# A nanobody against a DUF5666 protein from Microvirgula

A tryptophan sits on a strand of our target, a DUF5666 domain-containing protein from Microvirgula, with acidic, basic and nonpolar side chains around it. Let's follow a nanobody at this site as a script mutates it, each round starting from the best design so far, which we call the reference. All the structures and binding effects come from computation, and none is an experimental result.

The target: MLLIAALAGGLALPAQALPPPQAGQLLNVGADAVVAVRLDAVRRDGPSWTIWATVDEVFRAPLRRGDVIQISGFGGDRAPQVGARLVVALERRGAWWSLPSQDQAFPDSPALRAALRRG

The starting nanobody: QVQLVESGGGLVQAGGSLRLSCAASGSISNLLFMGWYRQAPGKQRELVAAILGVSNINYADSVKGRFTISRDNAKNTVYLQMNSLKPGDTAVYYCNLVFLRGGELAEYWGQGTQVTVSS

The two are predicted to dock like this:
Amino acid sequence: MLLIAALAGGLALPAQALPPPQAGQLLNVGADAVVAVRLDAVRRDGPSWTIWATVDEVFRAPLRRGDVIQISGFGGDRAPQVGARLVVALERRGAWWSLPSQDQAFPDSPALRAALRRG
Amino acid sequence: QVQLVESGGGLVQAGGSLRLSCAASGSISNLLFMGWYRQAPGKQRELVAAILGVSNINYADSVKGRFTISRDNAKNTVYLQMNSLKPGDTAVYYCNLVFLRGGELAEYWGQGTQVTVSS
Repeated sequence: MLLIAALAGGLALPAQALPPPQAGQLLNVGADAVVAVRLDAVRRDGPSWTIWATVDEVFRAPLRRGDVIQISGFGGDRAPQVGARLVVALERRGAWWSLPSQDQAFPDSPALRAALRRG
Repeated sequence: QVQLVESGGGLVQAGGSLRLSCAASGSISNLLFMGWYRQAPGKQRELVAAILGVSNINYADSVKGRFTISRDNAKNTVYLQMNSLKPGDTAVYYCNLVFLRGGELAEYWGQGTQVTVSS
């Protein structure tokens, strides 16, 4: 499993009495974008991965559902899994986006999305 | 296979304009990225402008307001209109295409076209 295996396998969401703490992490880092995405393709770029992803939902950004975006800065030895769904907080880097920290990418879930919609 | 052919480069005085073309031959499906990088001598290649997916257009900060990317889908051609050129825009410009073929990433680069902006 990818470095994001900790993202896919290690991020257990609590029973839904309380919002997931990951929503606060994503909203409070001052990111230029907070979006849910599906990974379309990945390419190794030295120590990191470049990802092309389709935006499924926008919580913060001048982006629209259906946009394809390019994201740099995914770390780890394993390729991020094509088809994976993630919620990410991104910084704008000129003509592309970057993931500044692996603490800004989490597996998608209905509870996380619901919390992000509430704000 | 896909081939990319760039054209439209040349020598121009500062303040002038050029229009680059990048024509793709071959079968293309599920387009993720079509756009332009540039590389000046001794520098790293940088992303200049791109169309991601259907309509997500991105520019490097250094070219915003001066360069316009557009696409003619009937001709599988992307254009870069470069206005108000500066000596700092001098570089070899490369067209880049990324798409999915049978669910697998395919990436192609053009041969490069020289743009030289004299003061």

Residues are numbered sequentially along each chain, without an antibody scheme. At the start, the binder's Leu32 in CDR1 and its Val98 and Leu105 in CDR3 lie against that tryptophan, target Trp52. CDR2 runs along the target strand from Asp67 to Gln70. Binder Leu47, in the framework, meets target Ala95 and Trp96, and binder Glu107 forms a salt bridge with target Arg43.

## CDR2 and the surroundings of target Trp52

We begin with N56M+Y59L, whose predicted affinity comes out far behind the reference. In CDR2, binder Asn56 rests on target Asp67 and hydrogen-bonds to the backbone of target Val68, while binder Tyr59 grazes target Gly94 and Ala95. The variant has no reliable bound structure. Losing the hydrogen bond may matter, but we cannot separate the two mutations.

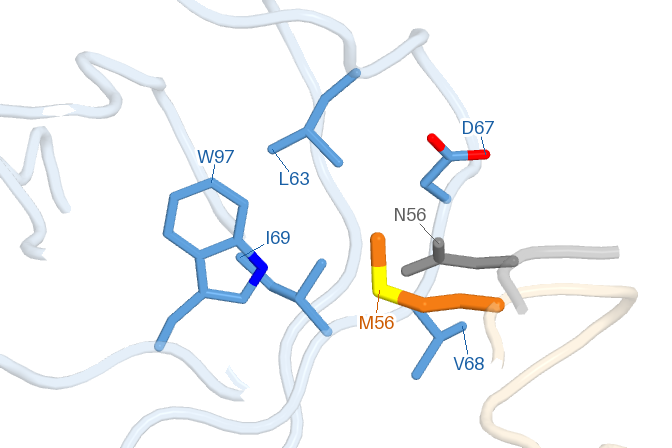
N56M near target Asp67, Val68 and Ile69, with the old side chain gray, the new one orange and target residues blue. Throughout, dashed lines are the polar contacts of just the one model drawn; a bond that most other predictions lack is treated as absent in the text.

With F33W+V98I, the modelled grip is far looser than before. Binder Phe33 in CDR1 only brushes target Trp52 and Gln70, and binder Val98 leans on the same tryptophan. With both enlarged, the nanobody cannot be placed with confidence, perhaps because of crowding.

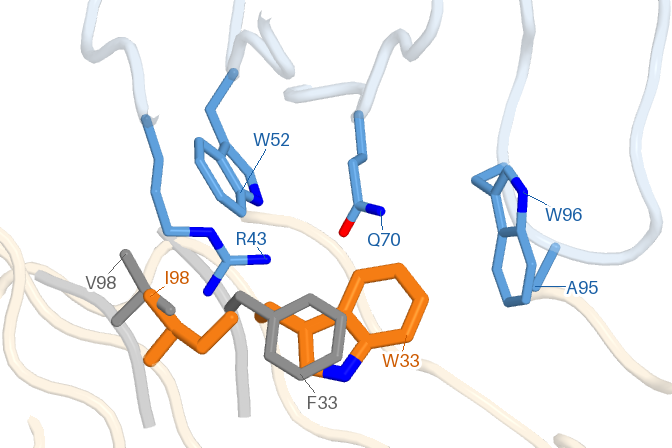
F33W+V98I beside target Arg43, Trp52 and Gln70.

Now take F33S: its predicted affinity rises above the reference, and we keep it. Serine still just brushes target Trp52, while binder Leu105 gains contact with target Arg43. Removing a bulky ring that contributes little may let its neighbours settle closer.

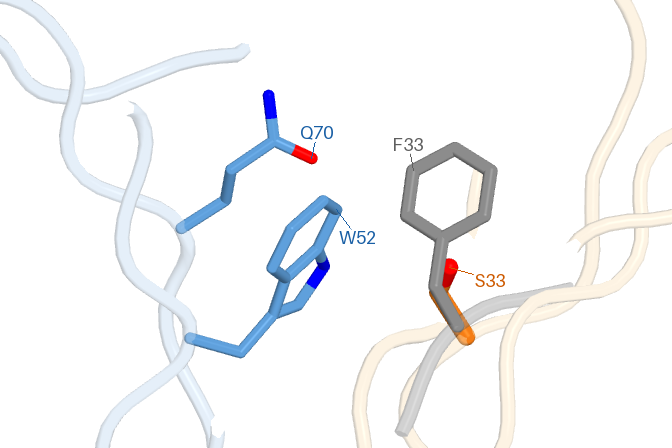
F33S with target Trp52 and Gln70.

## CDR2 along the target strand

The G53I mutation severely compromises computed affinity. Binder Gly53 skims target Val68, and with isoleucine no convincing complex emerges. That light contact explains little, though a side chain branching right beside the backbone may distort the loop.

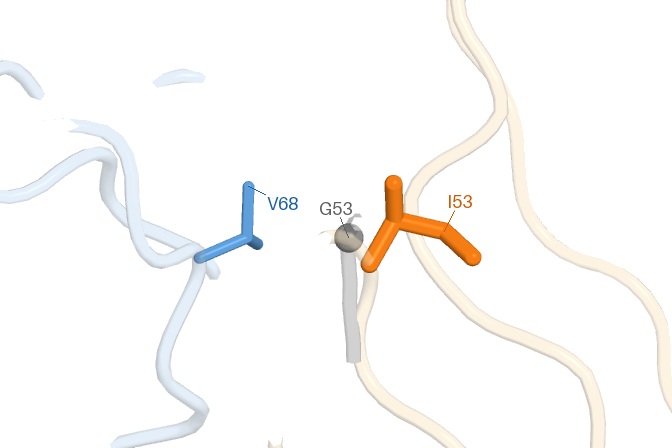
G53I next to target Val68.

The L52I+N58L variant is predicted to be a weaker binder than the reference. Binder Ile52 keeps leucine's contacts with target Val68, Ile69 and Gln70, but misses Trp96. Binder Leu58 touches target Ala95 and Trp96, yet cannot make asparagine's hydrogen bond to target Arg92. Binder Leu47 and Asn56 also slip off target Ala95 and Asp67, respectively. Either mutation could be responsible.

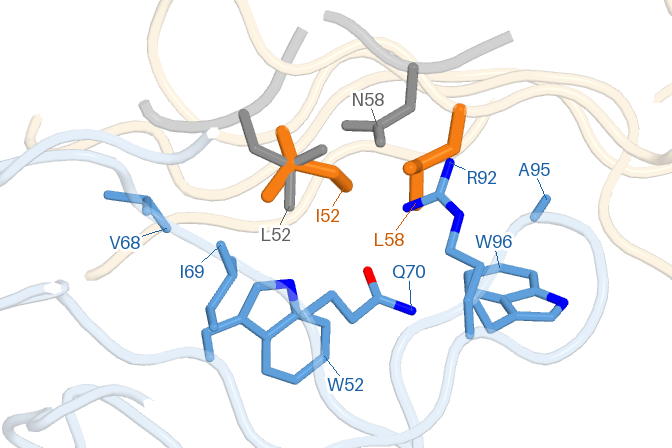
L52I+N58L among target Val68, Gln70, Arg92, Ala95 and Trp96.

For L52Y+Y59F, modelled affinity comes out ahead, and both mutations join the reference. Binder Tyr52 gives up target Ile69 and Trp96, but reaches target Trp52 and hydrogen-bonds to Gln70, which suits a ring with a polar tip. Binder Phe59 makes a backbone-to-backbone hydrogen bond with target Ala95. Meanwhile, binder Ser33 gains a hydrogen bond to target Trp52, and binder Leu105 trades target Arg43 for Ala41. The credit belongs to the pair.

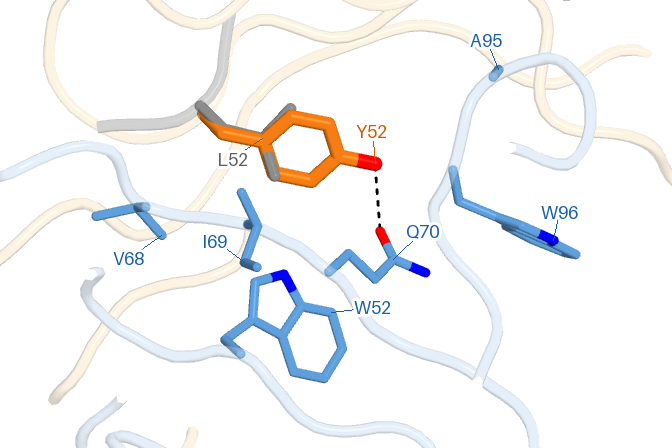
L52Y with target Trp52, Val68, Gln70 and Trp96.

## CDR3 and the flanks of CDR2

With V98K, the expected grip is looser than before. Lysine, like valine, lies against target Trp52, and binder Leu100 and Leu105 pick up target Asp40 and Arg43. However, hydrogen bonds from binder Ser33 to target Trp52 and from binder Ser55 to target Arg64 disappear, and binder Leu47 leaves target Ala95. A long, charged side chain may shift the whole fit.

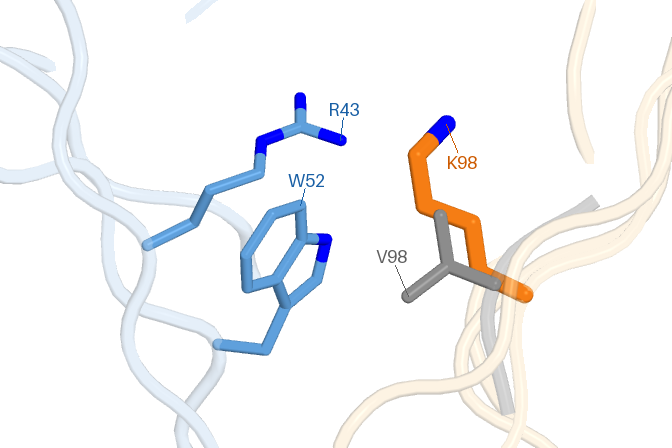
V98K beside target Arg43 and Trp52.

The G53R variant's predicted affinity stays about level, so the reference keeps glycine. Where glycine skims target Val68, arginine packs against it, bonds to its backbone and adds a hydrogen bond to target Thr54. Other contacts form too, but binder Phe59 loses its bond to target Ala95. Since arginine fits, size alone seems unlikely to explain the isoleucine result.

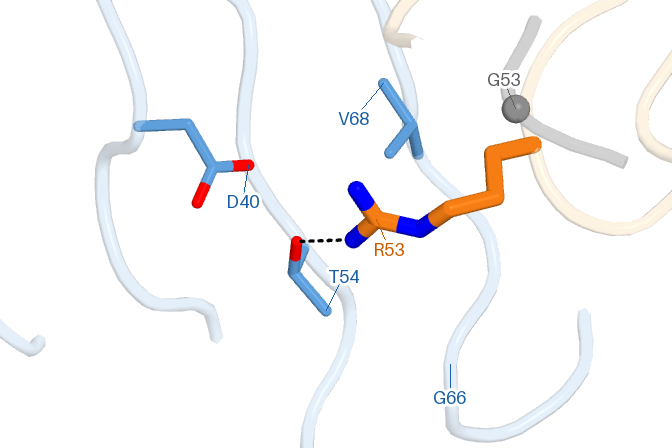
G53R with target Asp40, Thr54 and Val68.

The N58W variant is computed to bind more weakly than the reference. Tryptophan lies on target Gly94 and Ala95 but forfeits the hydrogen bond to Arg92. Binder Leu47 loses target Ala95 and Trp96, and binder Tyr52 exchanges target Trp52 for Ala95. The large ring may be propping the surfaces apart.

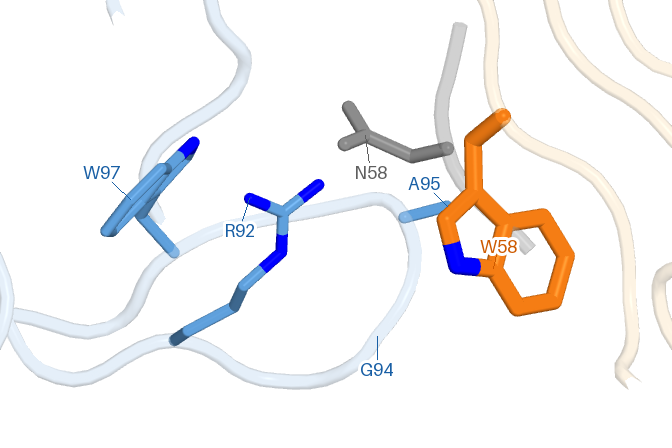
N58W by target Arg92, Gly94 and Ala95.

## CDR1 and CDR3 around target Trp52

The L32F mutation sharply cuts predicted affinity. Binder Leu32 nestles against target Asp40 and Trp52, whereas phenylalanine yields no dependable complex. Both are nonpolar, so shape is the likelier problem.

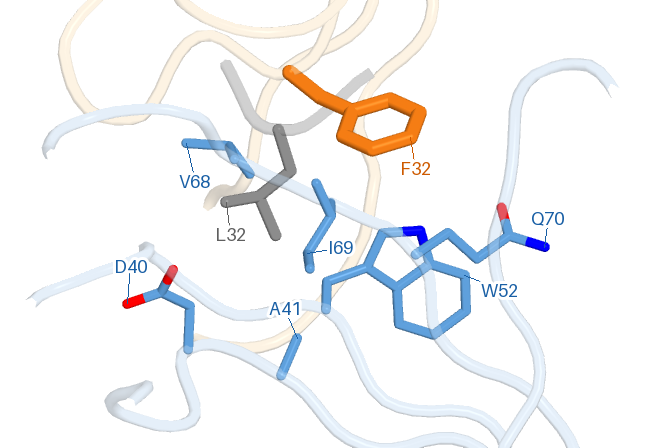
L32F near target Asp40, Trp52 and Val68.

For S33W, computed affinity comes out far behind. Binder Ser33 hydrogen-bonds to target Trp52, and with tryptophan in its place the binding mode becomes uncertain. This suggests little spare room, and shows that tryptophan here could account for the F33W+V98I result.

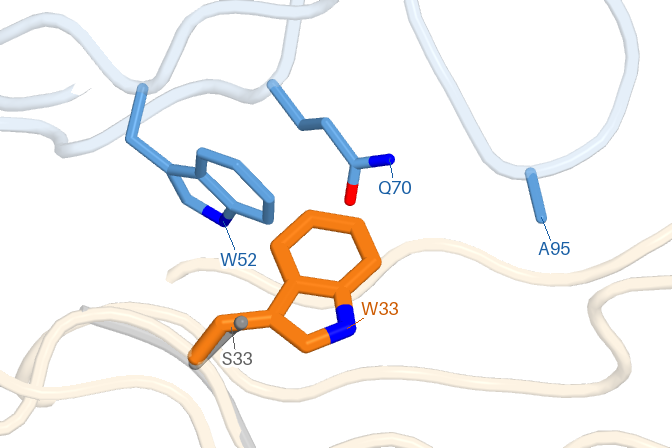
S33W laid onto the earlier design's pose, with target Trp52, Gln70 and Ala95.

With L32H, the modelled grip is much looser. Leucine's packing against target Asp40 and Trp52 gives way to no trustworthy arrangement. Histidine is more polar than phenylalanine, but both are flat and rigid, so this spot seems to prefer an aliphatic chain.

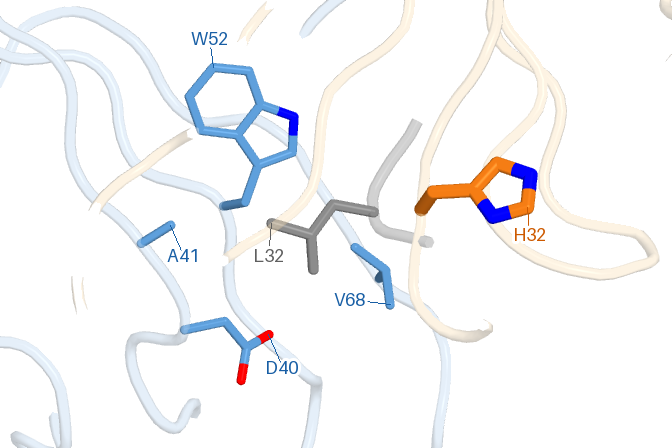
L32H laid onto the earlier design's pose, with target Asp40, Ala41 and Trp52.

The S33N variant's expected affinity sinks below the reference. Asparagine preserves the hydrogen bond to target Trp52, but binder Leu105 moves from target Ala41 to Arg43, and binder Asn58 gains a bond to the backbone of target Ala95. These contacts don't clearly explain the loss, though extra bulk fits the pattern at this position.

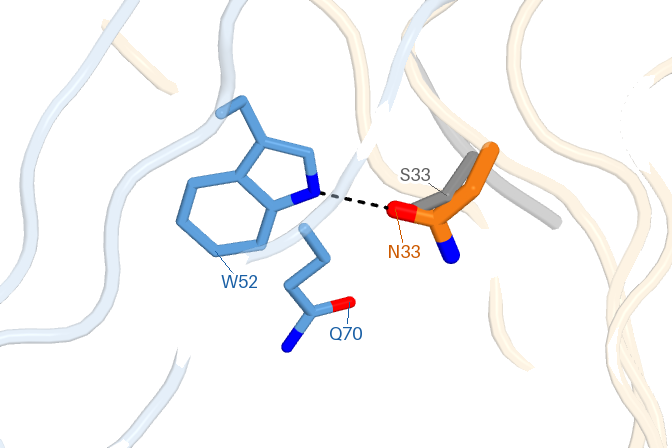
S33N beside target Trp52 and Gln70.

The V98P mutation badly compromises modelled affinity. Binder Val98 supports target Trp52, and the proline variant finds no clear placement. Proline lacks a backbone amide hydrogen and restricts the chain, so it may deform the base of CDR3.

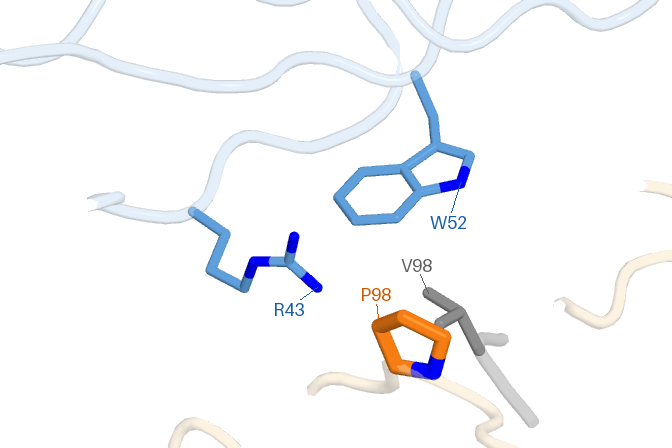
V98P laid onto the earlier design's pose, with target Arg43 and Trp52.

## CDR2 from target Arg64 to Arg92

The S55R variant is predicted to be a roughly equivalent binder, and the reference stays. Serine's hydrogen bond to target Arg64 is replaced by two positive charges close together. We might expect a penalty, but perhaps these flexible side chains can turn toward water.

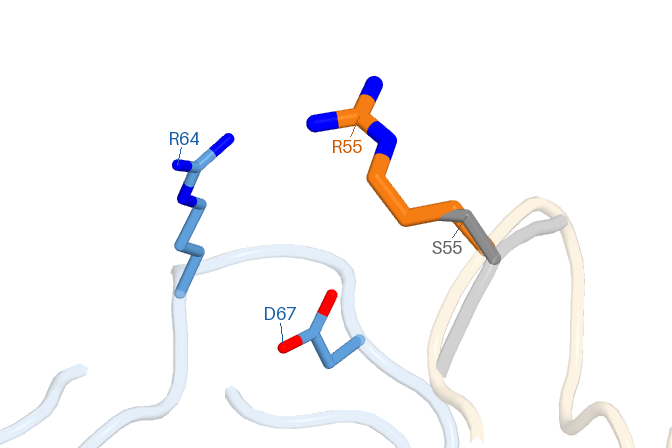
S55R with target Arg64 and Asp67.

For N56I, predicted affinity comes out far behind. Asparagine contacts target Asp67 and bonds to the backbone of Val68, while isoleucine gives no credible complex. As with methionine earlier, the side chain is nonpolar, which points to that hydrogen bond as an anchor.

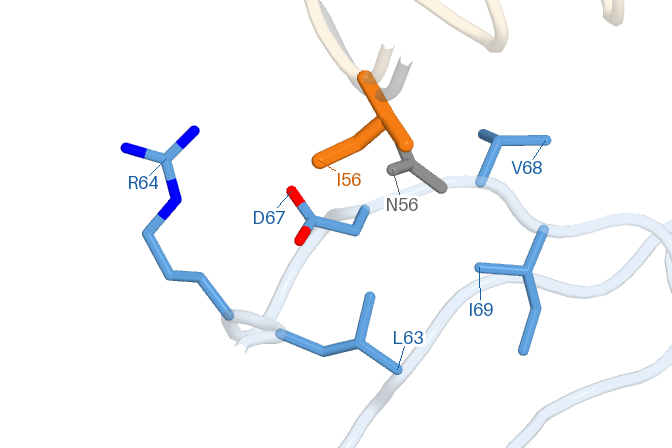
N56I near target Asp67, Val68 and Ile69.

With Y52S, the computed grip is far looser. Serine retains target Val68 but loses tyrosine's contacts with target Trp52 and Gln70. Binder Ser33 and Phe59 also lose their hydrogen bonds to the target, so a large side chain here appears to brace the surrounding interface.

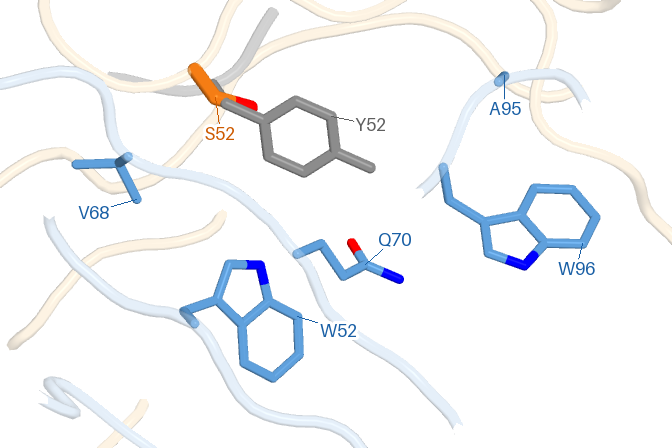
Y52S among target Trp52, Val68, Gln70 and Ala95.

The N58G variant's predicted affinity rises above the reference, and we keep it. Glycine surrenders the hydrogen bond to target Arg92 and only grazes Ala95. In return, binder Asp61 in the framework forms a salt bridge with that arginine, and binder Tyr52 hydrogen-bonds to the backbone of target Ala95. Given the leucine and tryptophan variants, clearing space plausibly lets better contacts form.

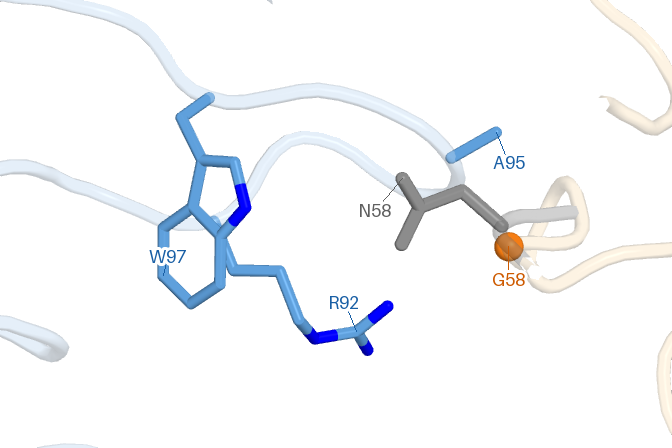
N58G with target Arg92, Ala95 and Trp97.

## The whole interface

The best design carries F33S+L52Y+N58G+Y59F. It is predicted to bind far better than the start, with a confidently modelled interface.

Its sequence: QVQLVESGGGLVQAGGSLRLSCAASGSISNLLSMGWYRQAPGKQRELVAAIYGVSNIGFADSVKGRFTISRDNAKNTVYLQMNSLKPGDTAVYYCNLVFLRGGELAEYWGQGTQVTVSS

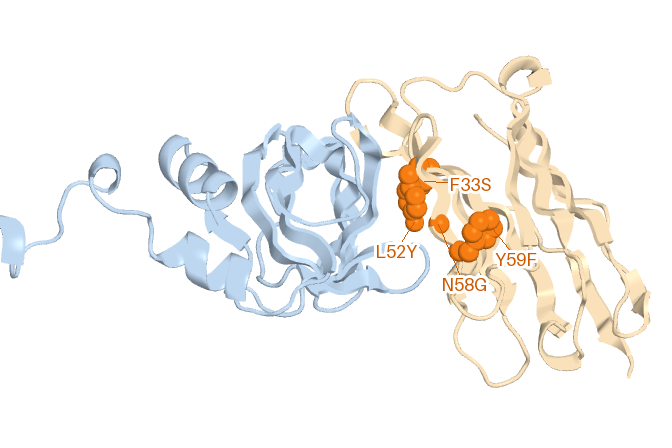
The final complex, with the target pale blue, the binder pale orange and side chains that differ from the start as orange spheres.

So what does this target want? Around target Trp52, the predictions favor aliphatic side chains at binder positions 32 and 98, and a small hydrogen-bonding serine at 33. Along the target strand, they favor binder Tyr52, spanning target Trp52, Val68 and Gln70, and binder Asn56, holding the strand's backbone. Beside target Ala95, they favor glycine at binder position 58. Binder Phe59 comes with Tyr52, so its own contribution is unknown. Binder Leu47, Leu105, Asp61 and Glu107 supply packing and salt bridges, though no round tests them.

Binder positions 53 and 55 accept arginine without predicted gain. On the binder, the predictions argue against aromatic rings at 32, bulk at 33 or 58, serine at 52, isoleucine at 53, a nonpolar residue at 56, and lysine or proline at 98.